# Tuning a helical minibinder against arsenate reductase ArsC

An arginine stands out at this site on ArsC, the bacterial enzyme that reduces arsenate to arsenite, because both helices of the starting 75-residue minibinder touch it.

Target sequence: MVRPLDVLFLCNGNSARSILAEALLAELGGSDLRGFSAGAAPAGEVHPMALEVLAAEGLPVAGLRSKSWDEFAAPGAPEVDVVVTLCDQAAAETCPLWPGAPLRAHWSLPDPAKVEGDQAARRQAFRDSYETLHRLIGRLTQTARTARDRETLAAGLAAIGPEADRAGAAHGG

Starting binder: SAEQRIRDALELSAQILAKFFRTLERKRAAVRADGSLSEEEKREKLAEVDRNGAGNYEALMKRFAQIFAEELARQ

Folding the sequences together gives this model.
Amino acid sequence: MVRPLDVLFLCNGNSARSILAEALLAELGGSDLRGFSAGAAPAGEVHPMALEVLAAEGLPVAGLRSKSWDEFAAPGAPEVDVVVTLCDQAAAETCPLWPGAPLRAHWSLPDPAKVEGDQAARRQAFRDSYETLHRLIGRLTQTARTARDRETLAAGLAAIGPEADRAGAAHGG
Amino acid sequence: SAEQRIRDALELSAQILAKFFRTLERKRAAVRADGSLSEEEKREKLAEVDRNGAGNYEALMKRFAQIFAEELARQ
């Protein structure tokens, strides 16, 4: 039996985008993928609007917590296969050396927690992030399920992202 | 206006709740239709779906109450 592909999602606070991504991969990945998340400067709690979106979509929220990426760089930490950065700050910061030399991807997403406005606007920003991540993670799971080796996986991962999606939309238009 | 903010919050909360119930029913239907599961496995998975759904419903109700309390306090 092939073991699941382990994917670590990173953002700065590990309270919004990476939390949504972890929950989405747990839902969409089945037994084929496992999702984890961490932050460069963890907020210490999951954002209430992230929990709201996840609960509305029926995703389990138990066990989601804001935590430092040091938990994944320490000796004895689980070796992950893929690391995905979700913000430019996490991609630009000095990252730990990850055990196992995982494949890397970068999906630059706006921070929904920084959207200003009334309750409706701020809640919608989290839903927009969820919908974007749902698409990207759907493609990630499809890529992982069809990849036959590390090289094929790396090539497929390089084709996923907000920039790749925009380029694809332009070709279709 | 404060009345418009409250109305918008109510409308969005209602939309979110409607989505929640559609999703719960979709998940229950998927378990029932899964031919790879025994009847005992279906019962176990339906219980899990319902347990997660109950927790999610409770979280949504708490969140909505907080939002409405915050909007009322701003008046």

That arginine is the target's R123, met by binder residues L12, S13 and I67. The binder also lies along the target's P48 to E57 helix and the loop that follows. All structures and binding outcomes here are computed predictions, and none comes from an assay.

Each round makes one change to the template, meaning the best design so far. Target residues are always marked as such, and the rest belong to the binder.

## Round 1: N56L

N56, on helix 2, rests against target A55 and hydrogen bonds to the backbone of target L59. Leucine gives a predicted loss, so N56 stays. The variant cannot be placed reliably on the target, but one plausible cause is that a hydrocarbon side chain cannot make that hydrogen bond.

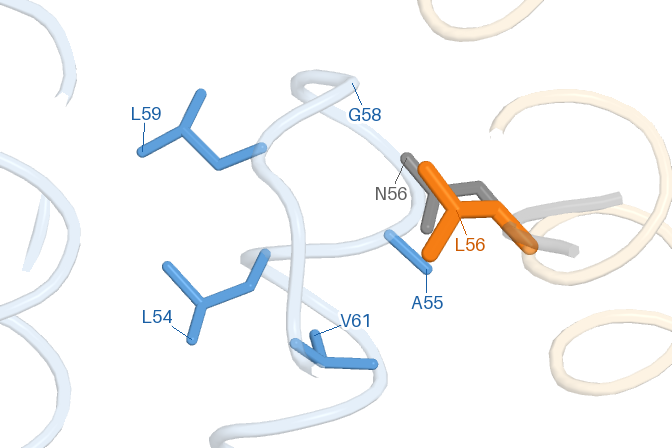
N56L near target A55, L59 and V61, with the old side chain in gray, the new one in orange and target residues in blue. Throughout, dashed lines are the polar contacts of just the one model drawn; only those that persist from model to model count as bonds in the text.

## Round 2: K19Q

K19, on helix 1, lies against target E57 and forms a salt bridge with it. With glutamine, predicted binding is essentially unchanged, and the template keeps lysine.

Q19 hydrogen bonds to the same glutamate, while R63 loses touch with target M49 and I67 with target R123. A neutral polar partner appears to be enough here.

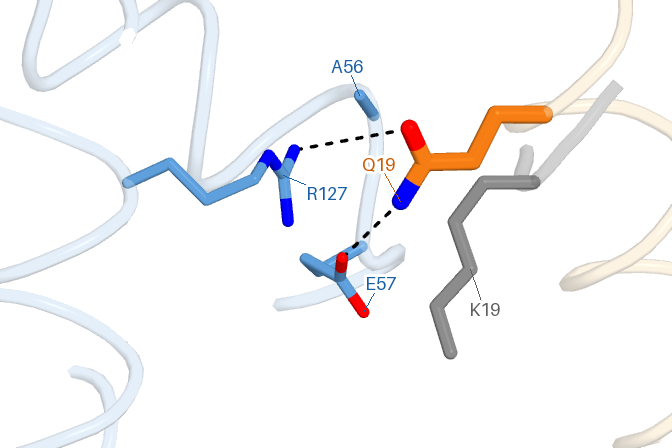
K19Q with target A56, E57 and R127.

## Round 3: F21Y

F21 sits on helix 1 and has no lasting contact with the target. The tyrosine variant is predicted to bind more tightly and becomes the template. Y21 has no lasting contact either, so the interface does not explain the gain.

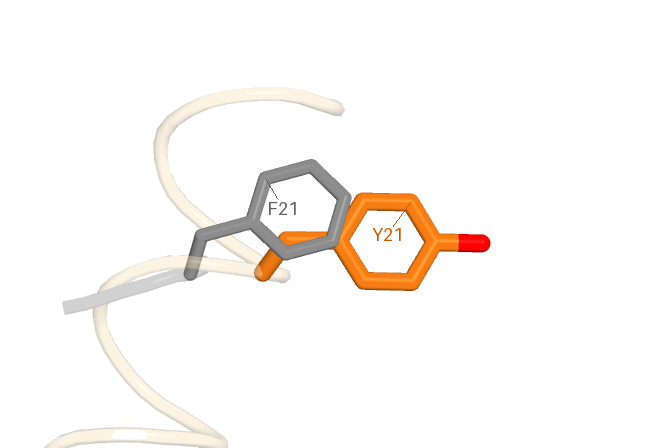
F21Y, with no target residue near enough to draw.

## Round 4: L60F

L60, on helix 2, nestles against target E52 and A55. Phenylalanine brings a large predicted loss and is discarded. No dependable binding arrangement emerges, perhaps because a rigid ring is too bulky for the space that leucine fills against the target helix.

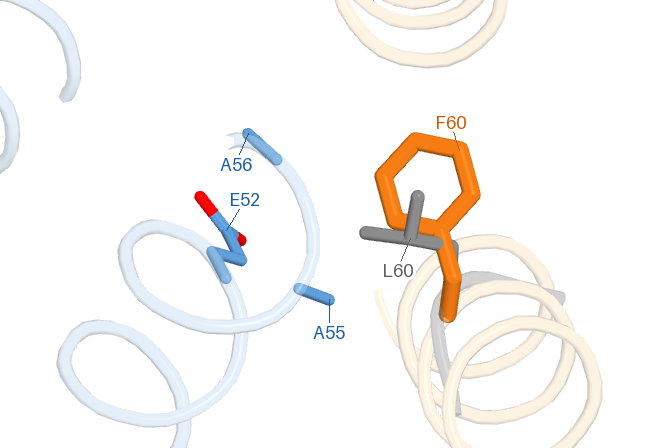
L60F beside target E52, A55 and A56.

## Round 5: Q66W

Q66, on helix 2, only grazes target P48. Tryptophan is predicted to destabilize the complex, so glutamine remains.

W66 merely brushes target Q119, and I16 loses its contact with target E52. The large ring seems to find no surface to settle on and may disturb the fit elsewhere.

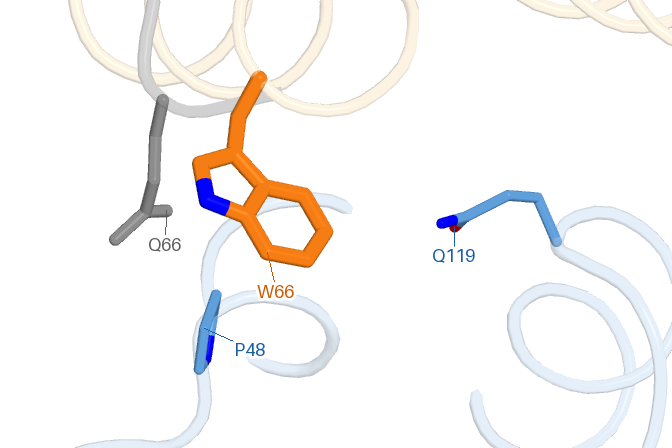
Q66W with target P48 and Q119.

## Round 6: N56S

Serine now replaces the asparagine that touches target A55 and bonds to the backbone of target L59. The prediction is about level with the template, which retains N56.

S56 preserves both interactions, and K27 adds a hydrogen bond to the backbone of target E57. Taken with N56L, this suggests that hydrogen bonding matters more here than side-chain length.

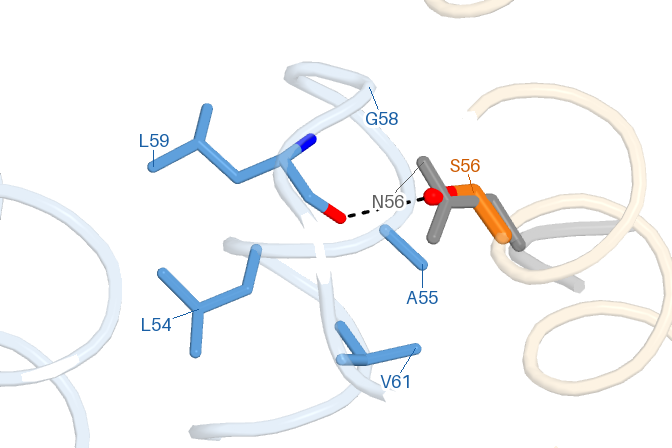
N56S near target A55, G58, L59 and V61.

## Round 7: N52D

N52, on helix 2, leans on P60 in the target's loop. Aspartate yields a predicted gain and is carried forward.

D52 leans on the same proline, with a similar shape but a negative charge. Longer-range electrostatics could be involved, though the contacts themselves offer no explanation.

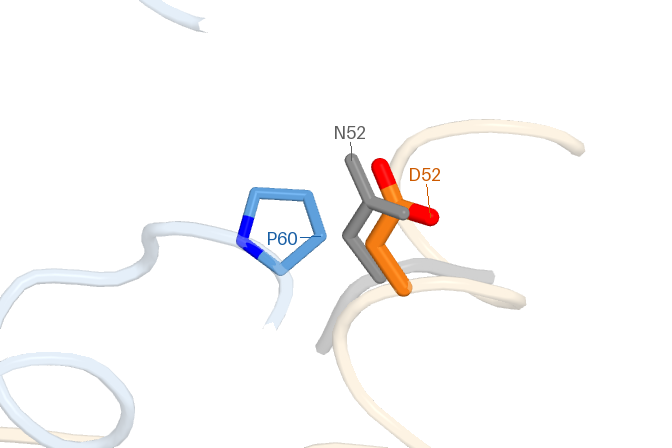
N52D next to target P60.

## Round 8: K19R

Arginine replaces the lysine that lies against target E57 and pairs with its charge. This variant is predicted to bind more weakly, and K19 stays.

R19 keeps the salt bridge but comes close to the positive charge of target R127. That repulsion may outweigh the contacts gained by L12 with target A120 and by S13 and I16 with target R123.

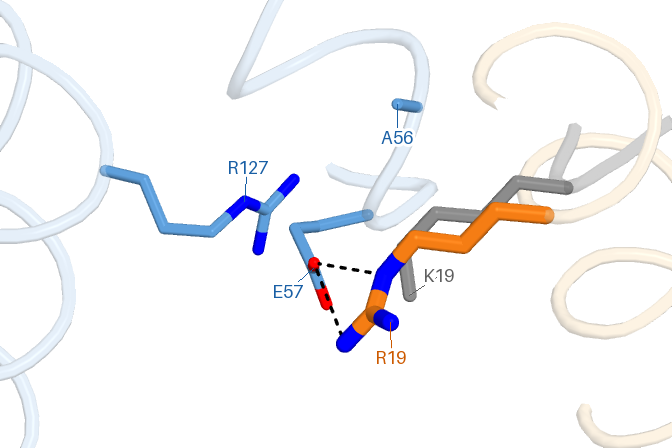
K19R with target A56, E57 and R127.

## Round 9: R63K

R63, on helix 2, lies across target P48 and E52 and forms a salt bridge with the latter, close to the like-charged target R123. Lysine is predicted to destabilize the complex severely and is not kept.

The binder shifts, leaving K63 against target L51 and hydrogen bonded to the backbone of target L64. L12 moves from target R123 to target P48, Q15 bonds to target R123, and K19 gives up its salt bridge with target E57 to rest on target E52. The loss probably reflects this wider rearrangement.

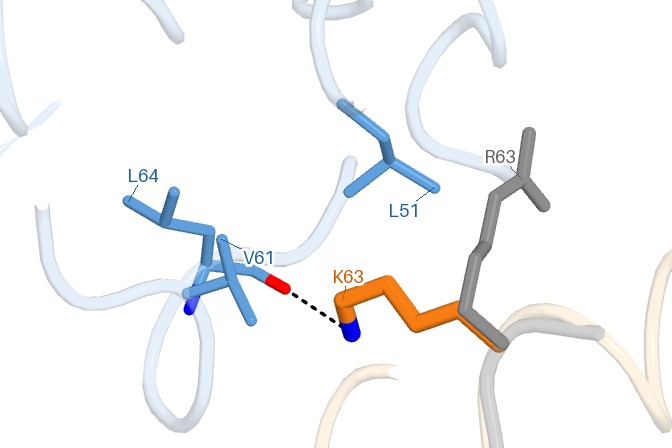
R63K with target L51, V61 and L64, the old binder overlaid on the new pose.

## Round 10: R63M

The same arginine, paired with target E52 and close to target P48 and R123, now becomes methionine. The result is a predicted gain, and M63 joins the template.

M63 fits against target P48, M49 and E52. On helix 1, A9 now meets target Q119, L12 meets target A120, and S13 hydrogen bonds to target R123. Removing a positive charge near that arginine plausibly repays the lost salt bridge.

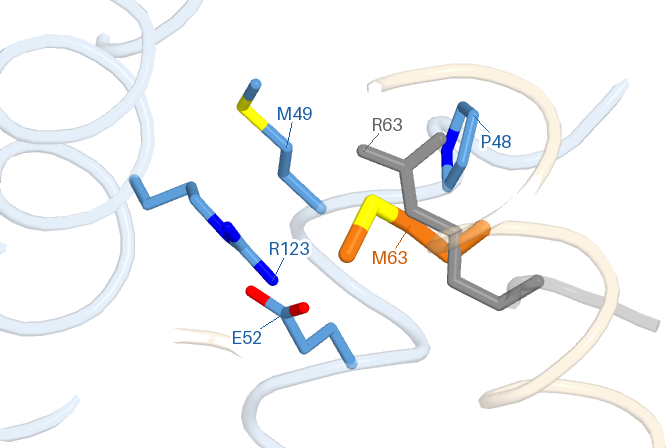
R63M among target P48, M49, E52 and R123.

## Round 11: T23N

T23, on helix 1, hydrogen bonds to the backbone of target A56. Asparagine is predicted to stabilize the complex and is adopted.

N23 holds that bond and also rests against target E57. Its amide reaches farther than threonine's hydroxyl, which likely lets it do both.

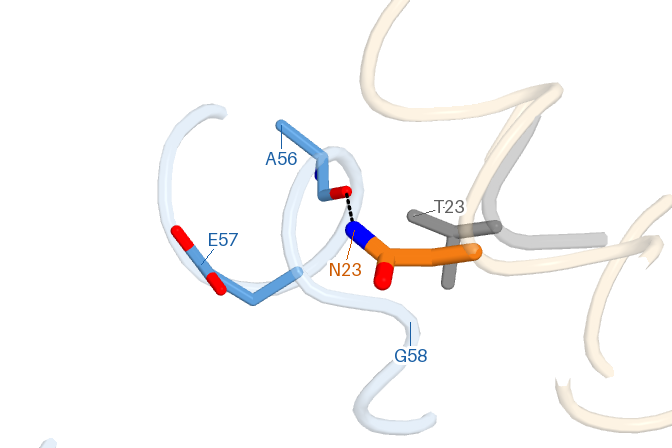
T23N beside target A56, E57 and G58.

## Round 12: A9S

The methyl group of A9, on helix 1, sits against target Q119. Serine causes a large predicted loss, so the template keeps alanine.

That contact gives way to a backbone-mediated hydrogen bond between S9 and target R123, and E70 loses its salt bridge with target R122. A hydroxyl may suit this spot poorly and unsettle this end of the interface.

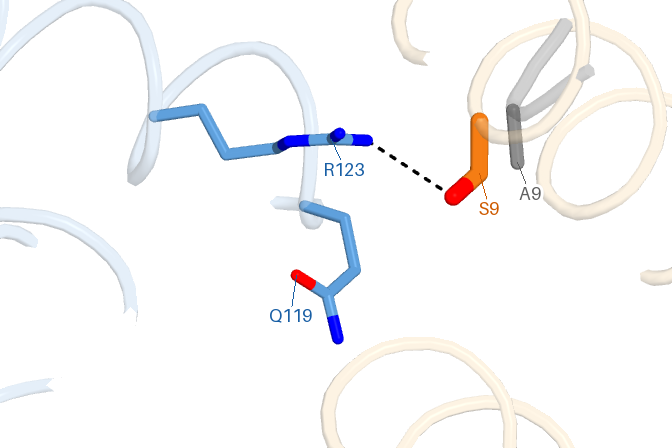
A9S with target Q119 and R123.

## Round 13: M63G

Glycine removes the side chain that covers target P48, M49 and E52. Predicted binding holds roughly steady, and M63 stays in the template.

G63 hardly reaches target P48, but A59 now meets target L51, F64 meets target E52, and A9 gains a backbone hydrogen bond to target R123. Neighbors appear to compensate, suggesting that methionine's advantage over arginine owes more to neutrality than to bulk.

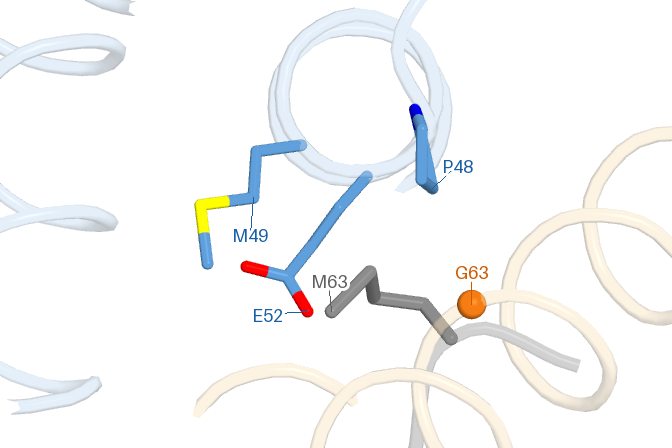
M63G near target P48, M49 and E52.

## Round 14: G55M

G55, on helix 2, makes only glancing contact with target V61. With methionine, the design is predicted to bind much more weakly and is set aside.

M55 just skims target A62, while D52 leaves target P60, A9 leaves target Q119, and the salt bridge from K27 to target E27 breaks. Having no side chain here probably lets the binder sit close to the loop.

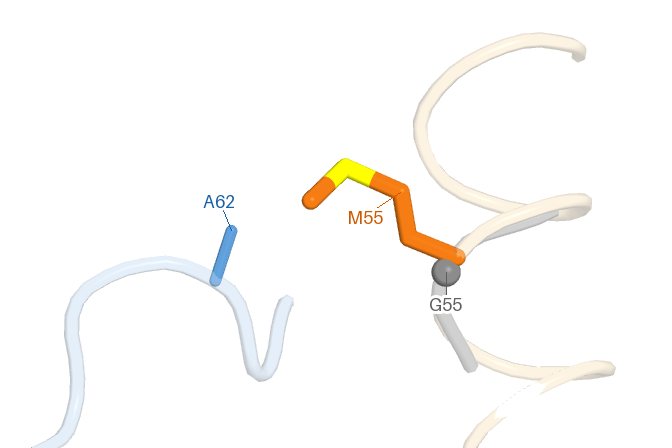
G55M next to target A62.

## Round 15: I67R

I67, on helix 2, presses against target Q119 and R123. A large predicted loss follows the switch to arginine, and the template is unchanged.

R67 gives up that packing and places its charge near target R123. A9, L12 and S13 also lose their respective contacts with target Q119, A120 and R123, consistent with repulsion pushing this end of the binder away.

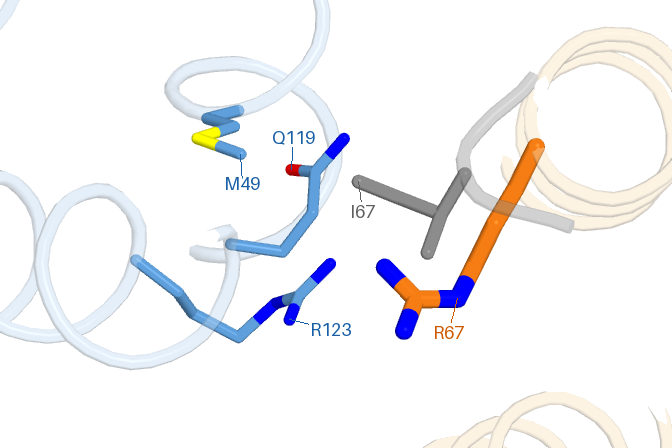
I67R with target M49, Q119 and R123.

## Round 16: I16W

I16, on helix 1, rests on target E52. Tryptophan is predicted to destabilize the complex greatly, so isoleucine remains.

W16 instead touches target V53, A56 and R127. The backbone of F20 bonds to that of target A56, but E70 loses its salt bridge with target R122. Accommodating the ring may cost more in overall fit than the new contacts return.

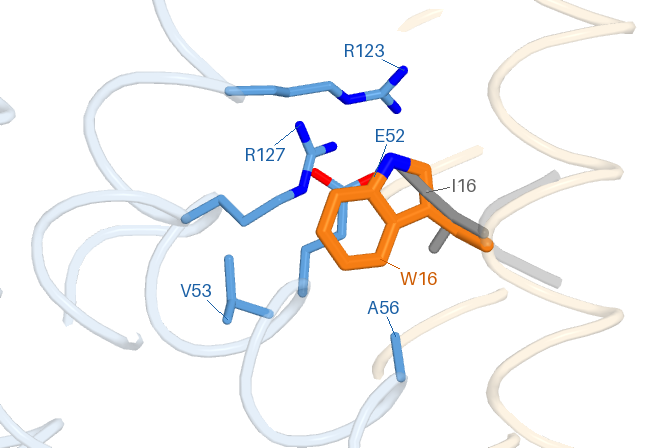
I16W among target E52, V53, A56, R123 and R127.

## Round 17: I67T

Threonine replaces the isoleucine lying against target Q119 and R123. The variant is predicted to bind more weakly and is not kept.

T67 reaches only target Q119. E70 gains a hydrogen bond to that glutamine, while A9 loses contact with it. The smaller, more polar side chain probably covers too little surface, though it avoids the charge clash of I67R.

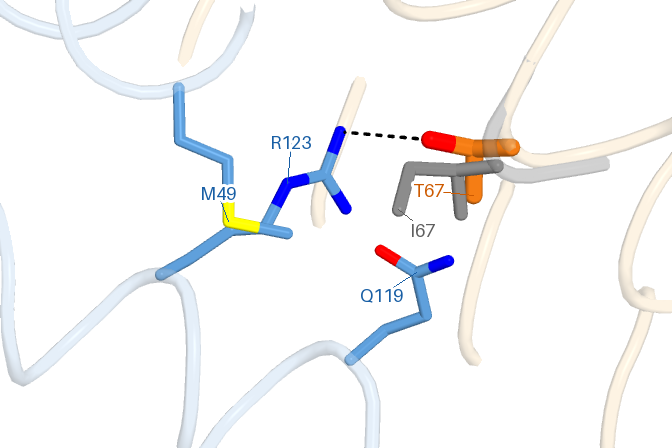
I67T with target M49, Q119 and R123.

## The final design: F21Y/T23N/N52D/R63M

The best design is the template reached in round 11. It is predicted to bind much more tightly than the starting binder, and its interface is modelled with confidence.

Final binder: SAEQRIRDALELSAQILAKFYRNLERKRAAVRADGSLSEEEKREKLAEVDRDGAGNYEALMKMFAQIFAEELARQ

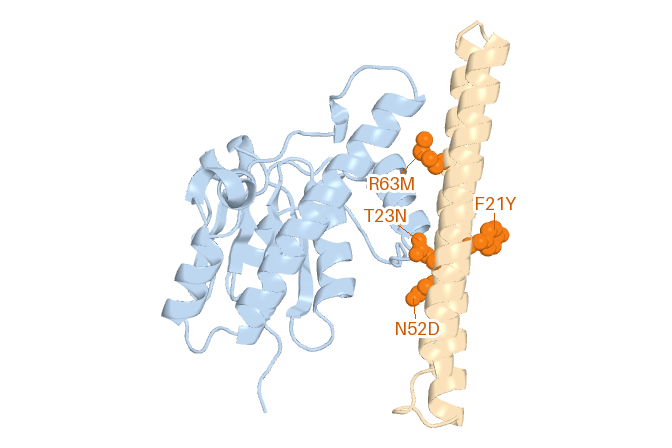
The whole final complex, with the target in pale blue, the binder in pale orange and the F21Y/T23N/N52D/R63M side chains as orange spheres.

## What this target wants from a binder

Around target Q119, A120 and R123, the predictions favor nonpolar side chains at A9, L12 and I67, supported by a hydrogen bond from S13 to target R123 and a salt bridge from E70 to target R122. Position 63 fares best uncharged, with methionine and glycine about equal.

Along the target's P48 to E57 helix, they favor medium-sized aliphatic residues at 16 and 60, and lysine or glutamine at 19 facing target E57. Where that helix runs into the loop, the target's backbone suits small hydrogen-bonding side chains: asparagine at 23, and asparagine or serine at 56. Glycine at 55 and aspartate at 52 sit well against the loop, and K27 pairs with target E27. Tyrosine is favored at 21 for reasons the contacts do not reveal.

The predictions argue against bulkier residues at 16, 55, 60 and 66, positive charge at 63 or 67, arginine at 19, leucine at 56, and hydroxyl side chains at 9 or 67. Even a conservative-looking swap deserves a check of the whole interface, since several of the largest predicted losses come with broken contacts far from the change.